The starting design was a nanobody directed at a Uma2 family endonuclease from an unclassified Quinella.

Target sequence: MATEIFRESYDDYEIIGGEKFMAPSADLWHNTVVINLISTIGVYAKERQLGFVFSDSLDVHFPDGNLFKPDFAFISAANSKIVIDNKHSTIHGVPDMVAEIFSRSTMKRDISVKKDIYERNGVKEYWMIDPWRESISVYLLRDGKFELDEIYFNYTDAELNDLTDAERAAVKFEVPVNVLDGFTVKIKNIFGWWLE

Starting nanobody: QVQLVESGGGLVQAGGSLTLSCVASGRTYRRYALGWFRQAPGKEREFVAAIPWTVENTNYADSVKGRFTISRDDAKNTVYLQMNSLKPEETAVYYCAATIPYTNIRGLDKYGYWGQGTQVTVSS

Predicted starting complex, target first:
Amino acid sequence: MATEIFRESYDDYEIIGGEKFMAPSADLWHNTVVINLISTIGVYAKERQLGFVFSDSLDVHFPDGNLFKPDFAFISAANSKIVIDNKHSTIHGVPDMVAEIFSRSTMKRDISVKKDIYERNGVKEYWMIDPWRESISVYLLRDGKFELDEIYFNYTDAELNDLTDAERAAVKFEVPVNVLDGFTVKIKNIFGWWLE
Amino acid sequence: QVQLVESGGGLVQAGGSLTLSCVASGRTYRRYALGWFRQAPGKEREFVAAIPWTVENTNYADSVKGRFTISRDDAKNTVYLQMNSLKPEETAVYYCAATIPYTNIRGLDKYGYWGQGTQVTVSS
């Protein structure tokens, strides 16, 4: 055989509303953003024994029967029972925070359905990350409903220079991680590319 | 500086449909939320719909939910408002507006750039 090609078409699935959905493999940029979330939020949480972080290879079984593989999940120390029970198992329960990094192949319907399911199951903080536009939309659960807290953009220097003084003053460069009280991450570290 | 030019207004019968367009010009790396507001005769300008420069954060006034759809084509710097099942009380001048995206994209006072408006008239 001229090459060995590993094809994974149906091994990675999620169960959304009782139906299986297959996702294509992530590209380099998607993987980079996942690593940046782990290396910022995950390292902070681990060093301070505040909780656990996991990447997209882990099944999360929600109480309502949905099965997700979130790109990023944080489970607080106070919620550690869903992790500690058996480290050779998967998660059966609700993470405190989830982030989803949407590829260009992600359908709008799937985005809204996932948000509704995370909300219904009680995820406290949800980050919708658009790696193409380099934006983070932060939703916080308040009285059983996700409320949009803020949208953060990774502006380039050229874009910042084109803003008015008032617009520039309104730009936020650090994203609060609300489940980790007092902790923020720089948006340019989340969207950091190369070792430059 | 962002300039906004609306088009697609006109006369339509109640129950009919109309598509409004708004072409935004200016530097393309300005990541504005784009929105539609309307002002009926003798009334204050009110929010209709907005779409931030993100994948899935569209926002609609309750009165138009399910009937109106906002979309954007970033390659053309154009935002569209598809209006279906139009009612006579939706007769108004429709304005395109732009702001830096944040949680209060429904707020009239947050929008710094406005088009000149396009008239929509819905006959009984």

Residues are numbered sequentially along each chain, not by an antibody scheme. All structures and outcomes here came from computational prediction, and none was measured in an experiment.

The binder used all three CDR loops. In CDR1, Arg31 formed a salt bridge with target Glu159, lay against target Phe153 and Tyr155, and hydrogen-bonded to the target backbone at Arg133 and Asn154. CDR2 covered the target's hydrophobic strand residues Ile151 and Phe153, as did Pro101 of CDR3. Binder Tyr32 and Tyr113 hydrogen-bonded to target Glu167, and framework Asp74 paired with target Arg133. Each candidate was made from, and compared with, the best design so far, called the reference.

## Candidate 1: position 103

Thr103→Val in CDR3 left predicted binding about the same. Threonine had rested against target Asp149, whereas valine, similar in shape but lacking the hydroxyl, found no lasting partner. That contact apparently contributed little in this pose, and the change was not kept.

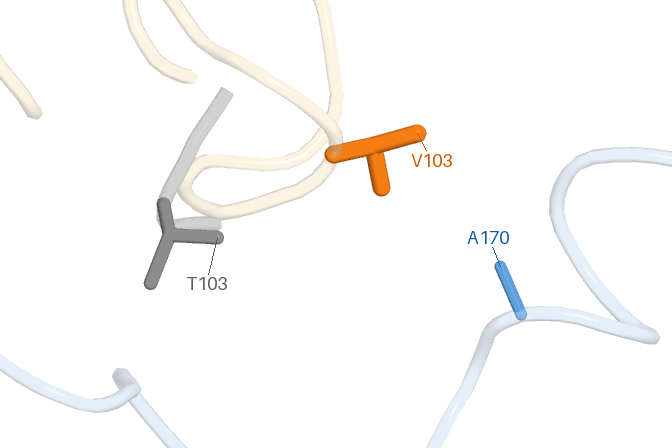
Thr103→Val near target Ala170, with the old binder overlaid on the new pose, the old side chain gray, the new one orange and the target blue. These views use one predicted model apiece and draw its polar contacts as dashes; the text follows the consensus of the predictions, so the two can differ.

## Candidate 2: position 27

With Arg27→Tyr in CDR1, predicted binding was essentially unchanged. Arginine had touched Asp162 on a target helix, and tyrosine made no steady contact, suggesting that this contact too was dispensable. The reference retained arginine.

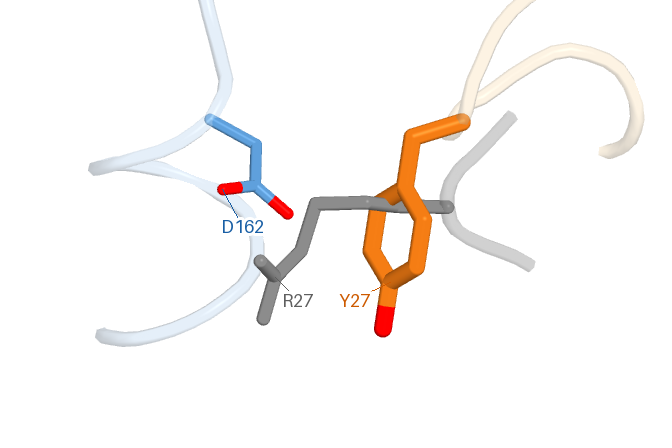
Arg27→Tyr beside target Asp162.

## Candidate 3: position 54

Thr54→Arg in CDR2 made predicted binding much weaker. Threonine had sat against target Ile151 and Phe153, and the variant could not be placed reliably. A long, charged side chain probably fitted poorly where a compact one had met this hydrophobic patch.

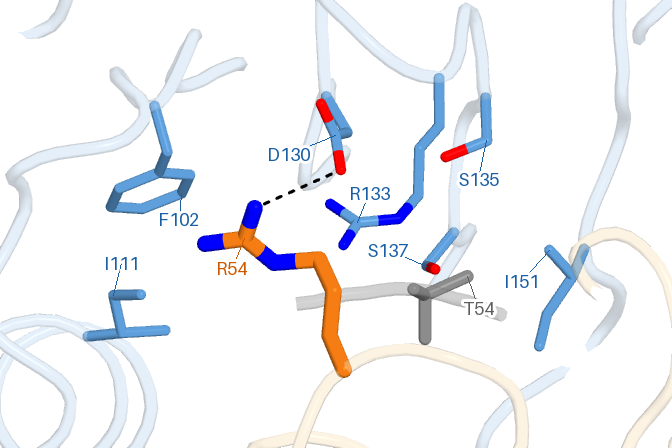
Thr54→Arg among target residues including Asp130, Arg133 and Ile151.

## Candidate 4: positions 27, 31 and 57

Together, Arg27→Lys, Arg31→Val and Asn57→Ser gave far weaker predicted binding, with no trustworthy pose. Valine could not reproduce the salt bridge from binder Arg31 to target Glu159, and serine may have been too short for asparagine's hydrogen bonds to target Ser137 and Tyr139. The effects of the individual changes could not be separated.

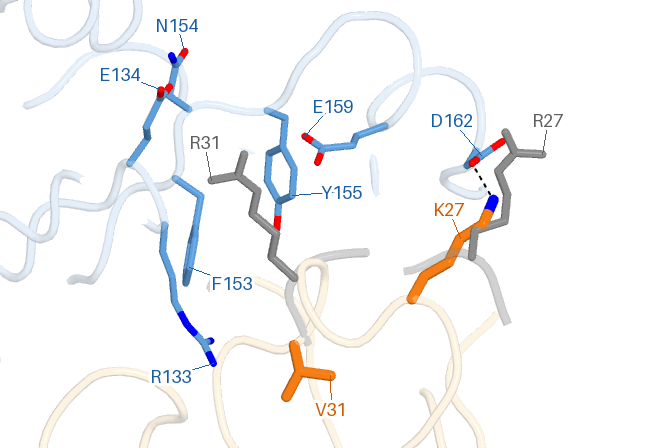
Arg31→Val and Arg27→Lys near target Phe153, Tyr155, Glu159 and Asp162.

## Candidate 5: positions 29, 30 and 32

After Tyr29→Glu, Arg30→Thr and Tyr32→Leu, predicted binding weakened sharply and the pose became uncertain. Of the original residues, only Tyr32 had steadily engaged the target, at Glu167. Losing its hydroxyl may have hurt, as may making CDR1 more negative beside an acidic surface.

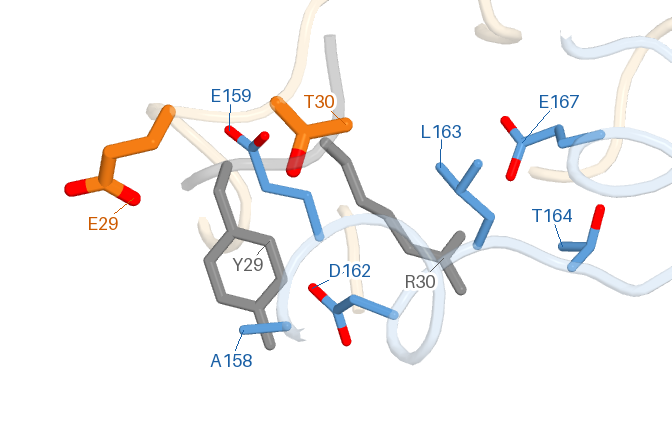
Arg30→Thr and Tyr29→Glu with target Glu159, Asp162 and Glu167.

## Candidate 6: position 29

Tyr29→Arg made no appreciable difference to predicted binding. Neither side chain held on to the target. The pose shifted, with binder Glu56 gaining a salt bridge to target Lys108 and binder Asn57 losing its hydrogen bond to target Ser137. Such exchanges may have cancelled out, and the starting design remained the reference.

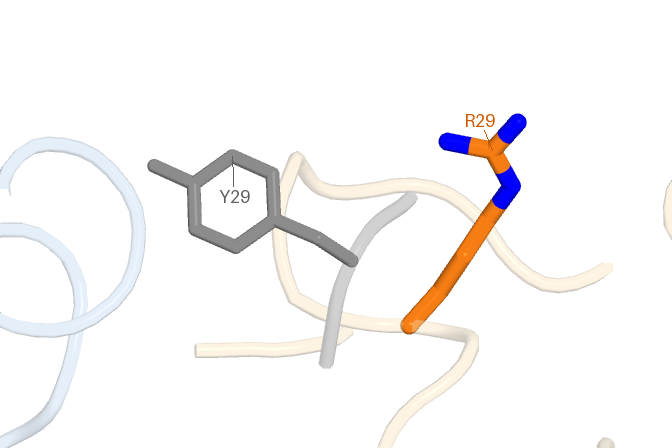
Tyr29→Arg, with the old binder overlaid on the new pose and no target residue near enough to draw.

## Candidate 7: position 101

Pro101→Asn in CDR3 strengthened predicted binding and was carried forward. Proline had lain on target Ile151 and Phe153. Asparagine made no steady contact itself, but the neighbouring binder Tyr102 took over both partners. Removing proline's backbone constraint plausibly let the loop present an aromatic ring to the patch.

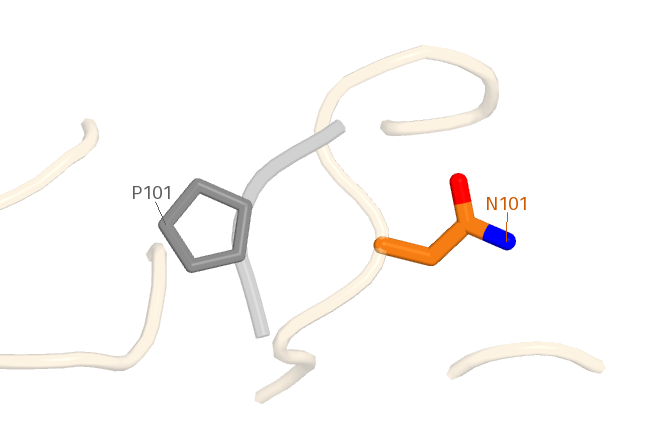
Pro101→Asn, with the old binder overlaid on the new pose and no target residue within drawing range.

## Candidate 8: positions 31, 52 and 57

Combining Arg31→Lys, Pro52→Leu and Asn57→Phe left predicted binding level with the reference, so none was adopted. Lysine preserved the salt bridge to target Glu159 and the contacts with Phe153 and Tyr155, though not arginine's hydrogen bonds to the backbone. Leucine only grazed target Ile151, where proline had packed. Phenylalanine traded hydrogen bonds to target Ser137 and Tyr139 for contact with Leu148.

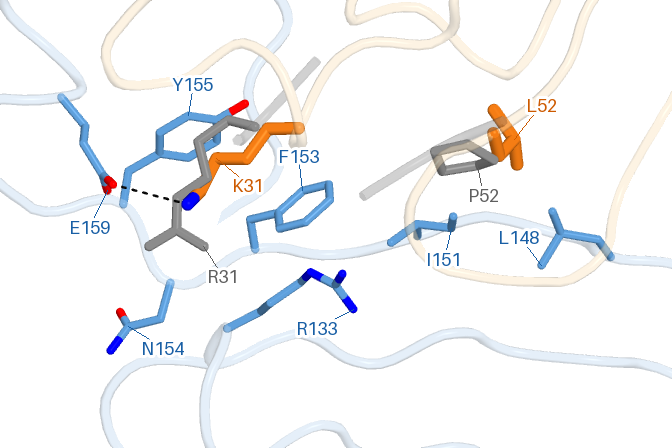
Arg31→Lys and Pro52→Leu with target Leu148, Ile151, Phe153, Tyr155 and Glu159.

## Candidate 9: positions 28, 31 and 56

Thr28→Met, Arg31→Leu and Glu56→Lys produced much weaker predicted binding and no dependable pose. In the reference, binder Thr28 hydrogen-bonded to target Asp162 and binder Arg31 paired with target Glu159, while binder Glu56 merely brushed the surface. The hydrophobic replacements could supply neither polar interaction, a likely explanation that this combination could not prove.

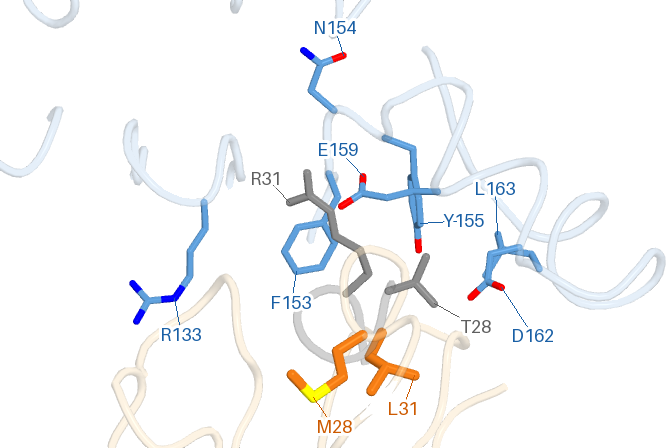
Arg31→Leu and Thr28→Met, overlaid on the earlier pose, near target Phe153, Tyr155, Glu159 and Asp162.

## Candidate 10: position 102

With Tyr102→Trp, predicted binding became much stronger, and this candidate became the reference. Tyrosine had covered target Ile151 and Phe153. Tryptophan lay instead against target Leu148 and Glu150, hydrogen-bonding to the Leu148 backbone while its own backbone bonded to Glu150. The broad indole, with its NH donor, seemed well suited to this strand.

Nearby, binder Ile100 gained contact with target Ala170 and Val171, and binder Asn101 bonded to the backbone of that alanine. These gains apparently outweighed the lost links from binder Asp74 and Tyr113 to target Arg133 and Glu167, respectively.

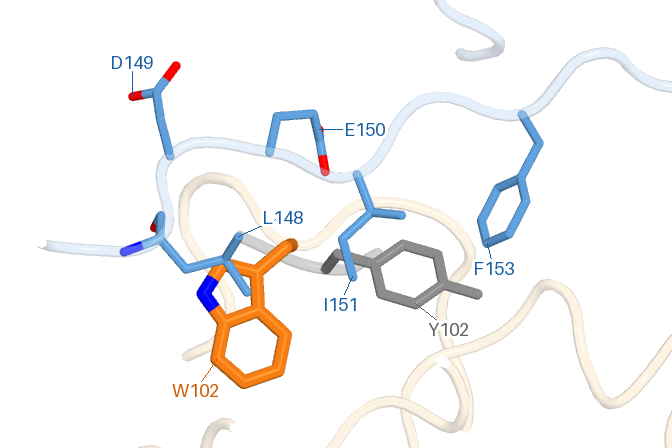
Tyr102→Trp beside target Leu148, Asp149, Glu150, Ile151 and Phe153.

## Candidate 11: position 27

Arg27→Glu weakened predicted binding. In this reference, arginine formed a salt bridge with target Asp162. Glutamate still touched target Ala158, Glu159 and Asp162, but brought negative charge to an acidic helix. Since neutral tyrosine had been tolerated earlier, the charge reversal may have mattered more than the absence of arginine.

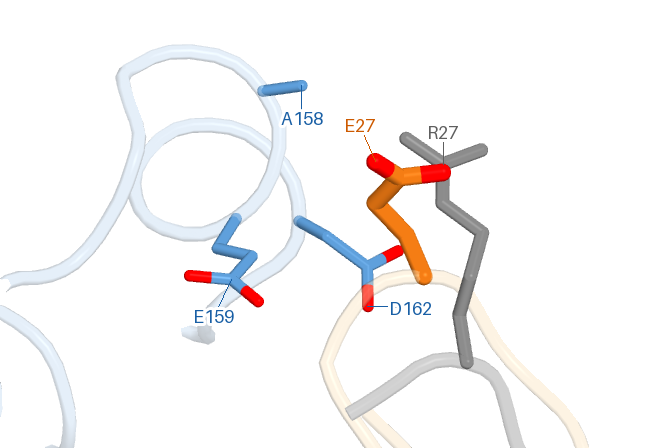
Arg27→Glu beside target Ala158, Glu159 and Asp162.

## Candidate 12: position 55

Val55→Ile in CDR2 led to weaker predicted binding. Valine had only skimmed the target, whereas isoleucine settled against target Phe102, Ile111, Met128, Ile129 and Asp130. Meanwhile, binder Ile100 and Asn101 lost their hold around target Ala170. A closer fit in one loop seems to have come at the expense of another.

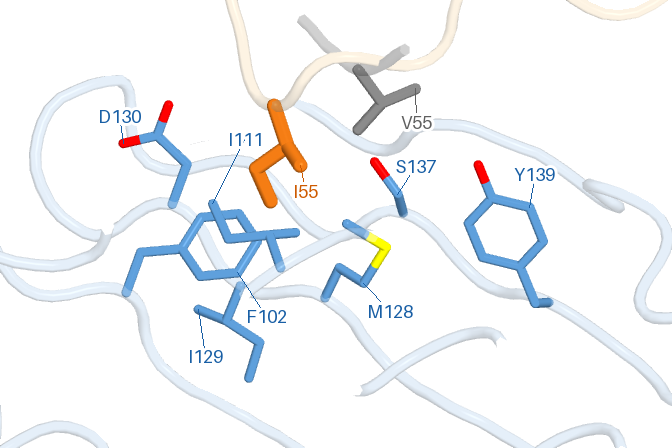
Val55→Ile among target Phe102, Ile111, Met128, Ile129 and Asp130.

## Candidate 13: positions 100, 103 and 112

When Ile100→Leu, Thr103→Ser and Gly112→Ala were combined, predicted binding was weaker. Leucine kept contact with target Glu167 but lost Ala170 and Val171. Serine, despite its hydroxyl, did not retain threonine's hydrogen bonds to target Glu150, Lys172 and the Asp149 backbone. Alanine scarcely reached target Glu167. The β-branched shapes of isoleucine and threonine may have helped seat CDR3, though neither was isolated here.

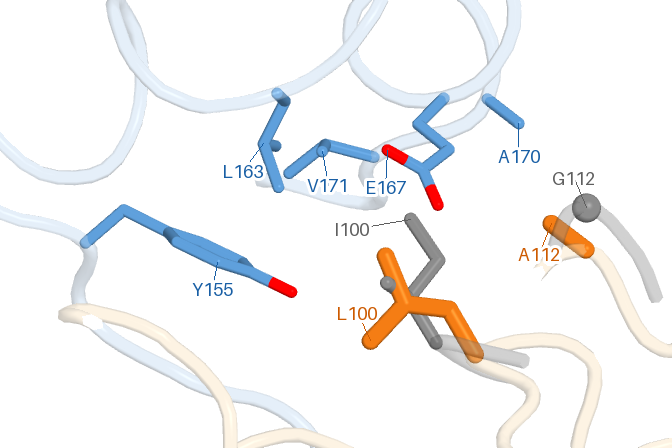
Ile100→Leu and Gly112→Ala near target Glu167, Ala170 and Val171.

## Candidate 14: positions 31, 54 and 57

Arg31→Lys, Thr54→Val and Asn57→Thr yielded stronger predicted binding, and all three entered the reference. Lysine maintained the salt bridge to target Glu159. Valine touched target Arg133, Ile151 and Phe153, where threonine had by then touched only Phe153. The new Thr57 kept contact with target Leu148 and added a hydrogen bond to Tyr139. A better CDR2 fit was a plausible cause, but the credit belonged to the set.

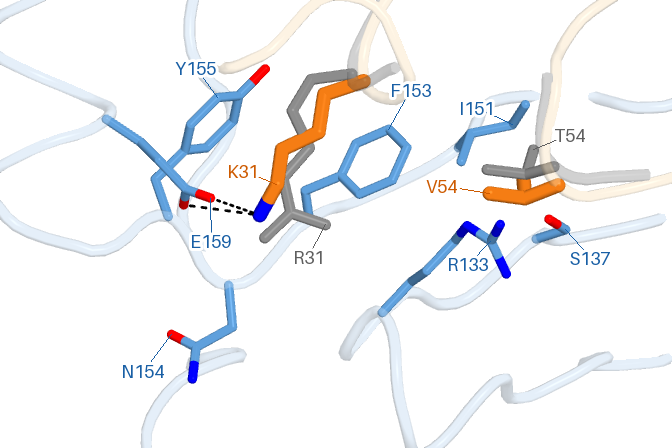
Arg31→Lys and Thr54→Val with target Arg133, Ile151, Phe153, Tyr155 and Glu159.

## Candidate 15: position 57

Thr57→Phe left predicted binding far weaker. The ring made no steady contact, giving up threonine's interactions with target Tyr139 and Leu148, and CDR3 lost contacts with target Ala170. Phenylalanine had been tolerated in candidate 8, among different neighbours, so its cost probably depended on the surrounding residues and on what it replaced.

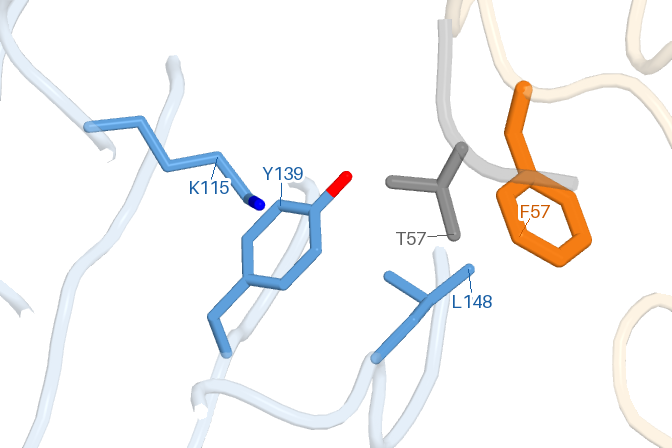
Thr57→Phe near target Lys115, Tyr139 and Leu148.

## Candidate 16: position 101

After Asn101→Lys, predicted binding held roughly steady, and asparagine stayed. A salt bridge to target Glu150 replaced the hydrogen bond to the target's Ala170 backbone, while binder Ile100 lost contact with that alanine and binder Thr103 lost its bond to target Lys172. The new charge pair apparently only offset these losses.

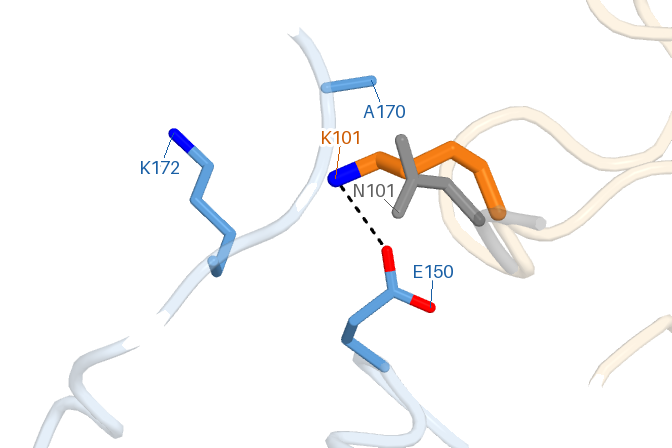
Asn101→Lys with target Glu150, Ala170 and Lys172.

## Candidate 17: positions 27, 56 and 103

Arg27→Phe, Glu56→Phe and Thr103→Lys greatly weakened predicted binding. Both rings found surfaces to touch, but the salt bridges from binder Arg27 to target Asp162 and from binder Glu56 to target Lys108 were gone. Lysine lost threonine's hydrogen bonds and placed positive charge near target Lys172. Any of these could have contributed.

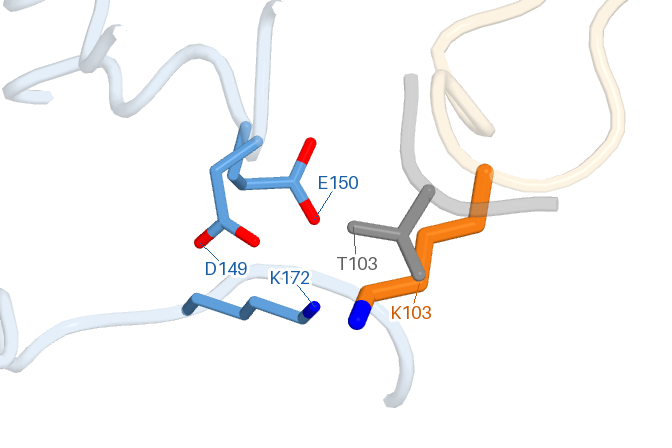
Thr103→Lys near target Asp149, Glu150 and Lys172.

## The design and its target

Candidate 14 was the best overall, with much stronger predicted binding than the start and a confidently modelled interface. It carried Arg31→Lys, Thr54→Val, Asn57→Thr, Pro101→Asn and Tyr102→Trp.

Final nanobody: QVQLVESGGGLVQAGGSLTLSCVASGRTYRKYALGWFRQAPGKEREFVAAIPWVVETTNYADSVKGRFTISRDDAKNTVYLQMNSLKPEETAVYYCAATINWTNIRGLDKYGYWGQGTQVTVSS

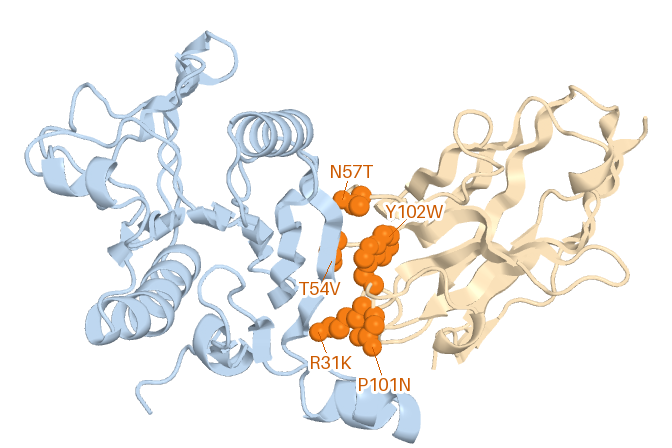
The whole final complex, with the target pale blue, the binder pale orange and side chains that differ from the start shown as orange spheres.

In CDR3, the predictions favored tryptophan at 102 against target Leu148 and Glu150, the clearest gain from a single change. Around it they favored branched, hydrophobic Ile100 against target Ala170 and Val171, a polar residue instead of proline at 101, and Thr103, whose hydrogen bonds appeared once the loop had been remodelled.

In CDR2 they favored compact side chains: valine at 54 on target Ile151 and Phe153, valine rather than isoleucine at 55, and a small hydrogen-bonding residue at 57 facing target Tyr139. Binder Glu56 complemented target Lys108. In CDR1 they favored a long, positive side chain at 31 for target Glu159, with binder Tyr32 retained against target Glu167.

The predictions argued against negative charge at binder position 27, arginine at 54 and, in the final setting, a bulky ring at 57. Hydrophobic residues at 31 and lysine at 103 were also suspect, though tested only in combinations. Across the interface, extra local contacts were not favored when they came with a loss of CDR3's hold on the target.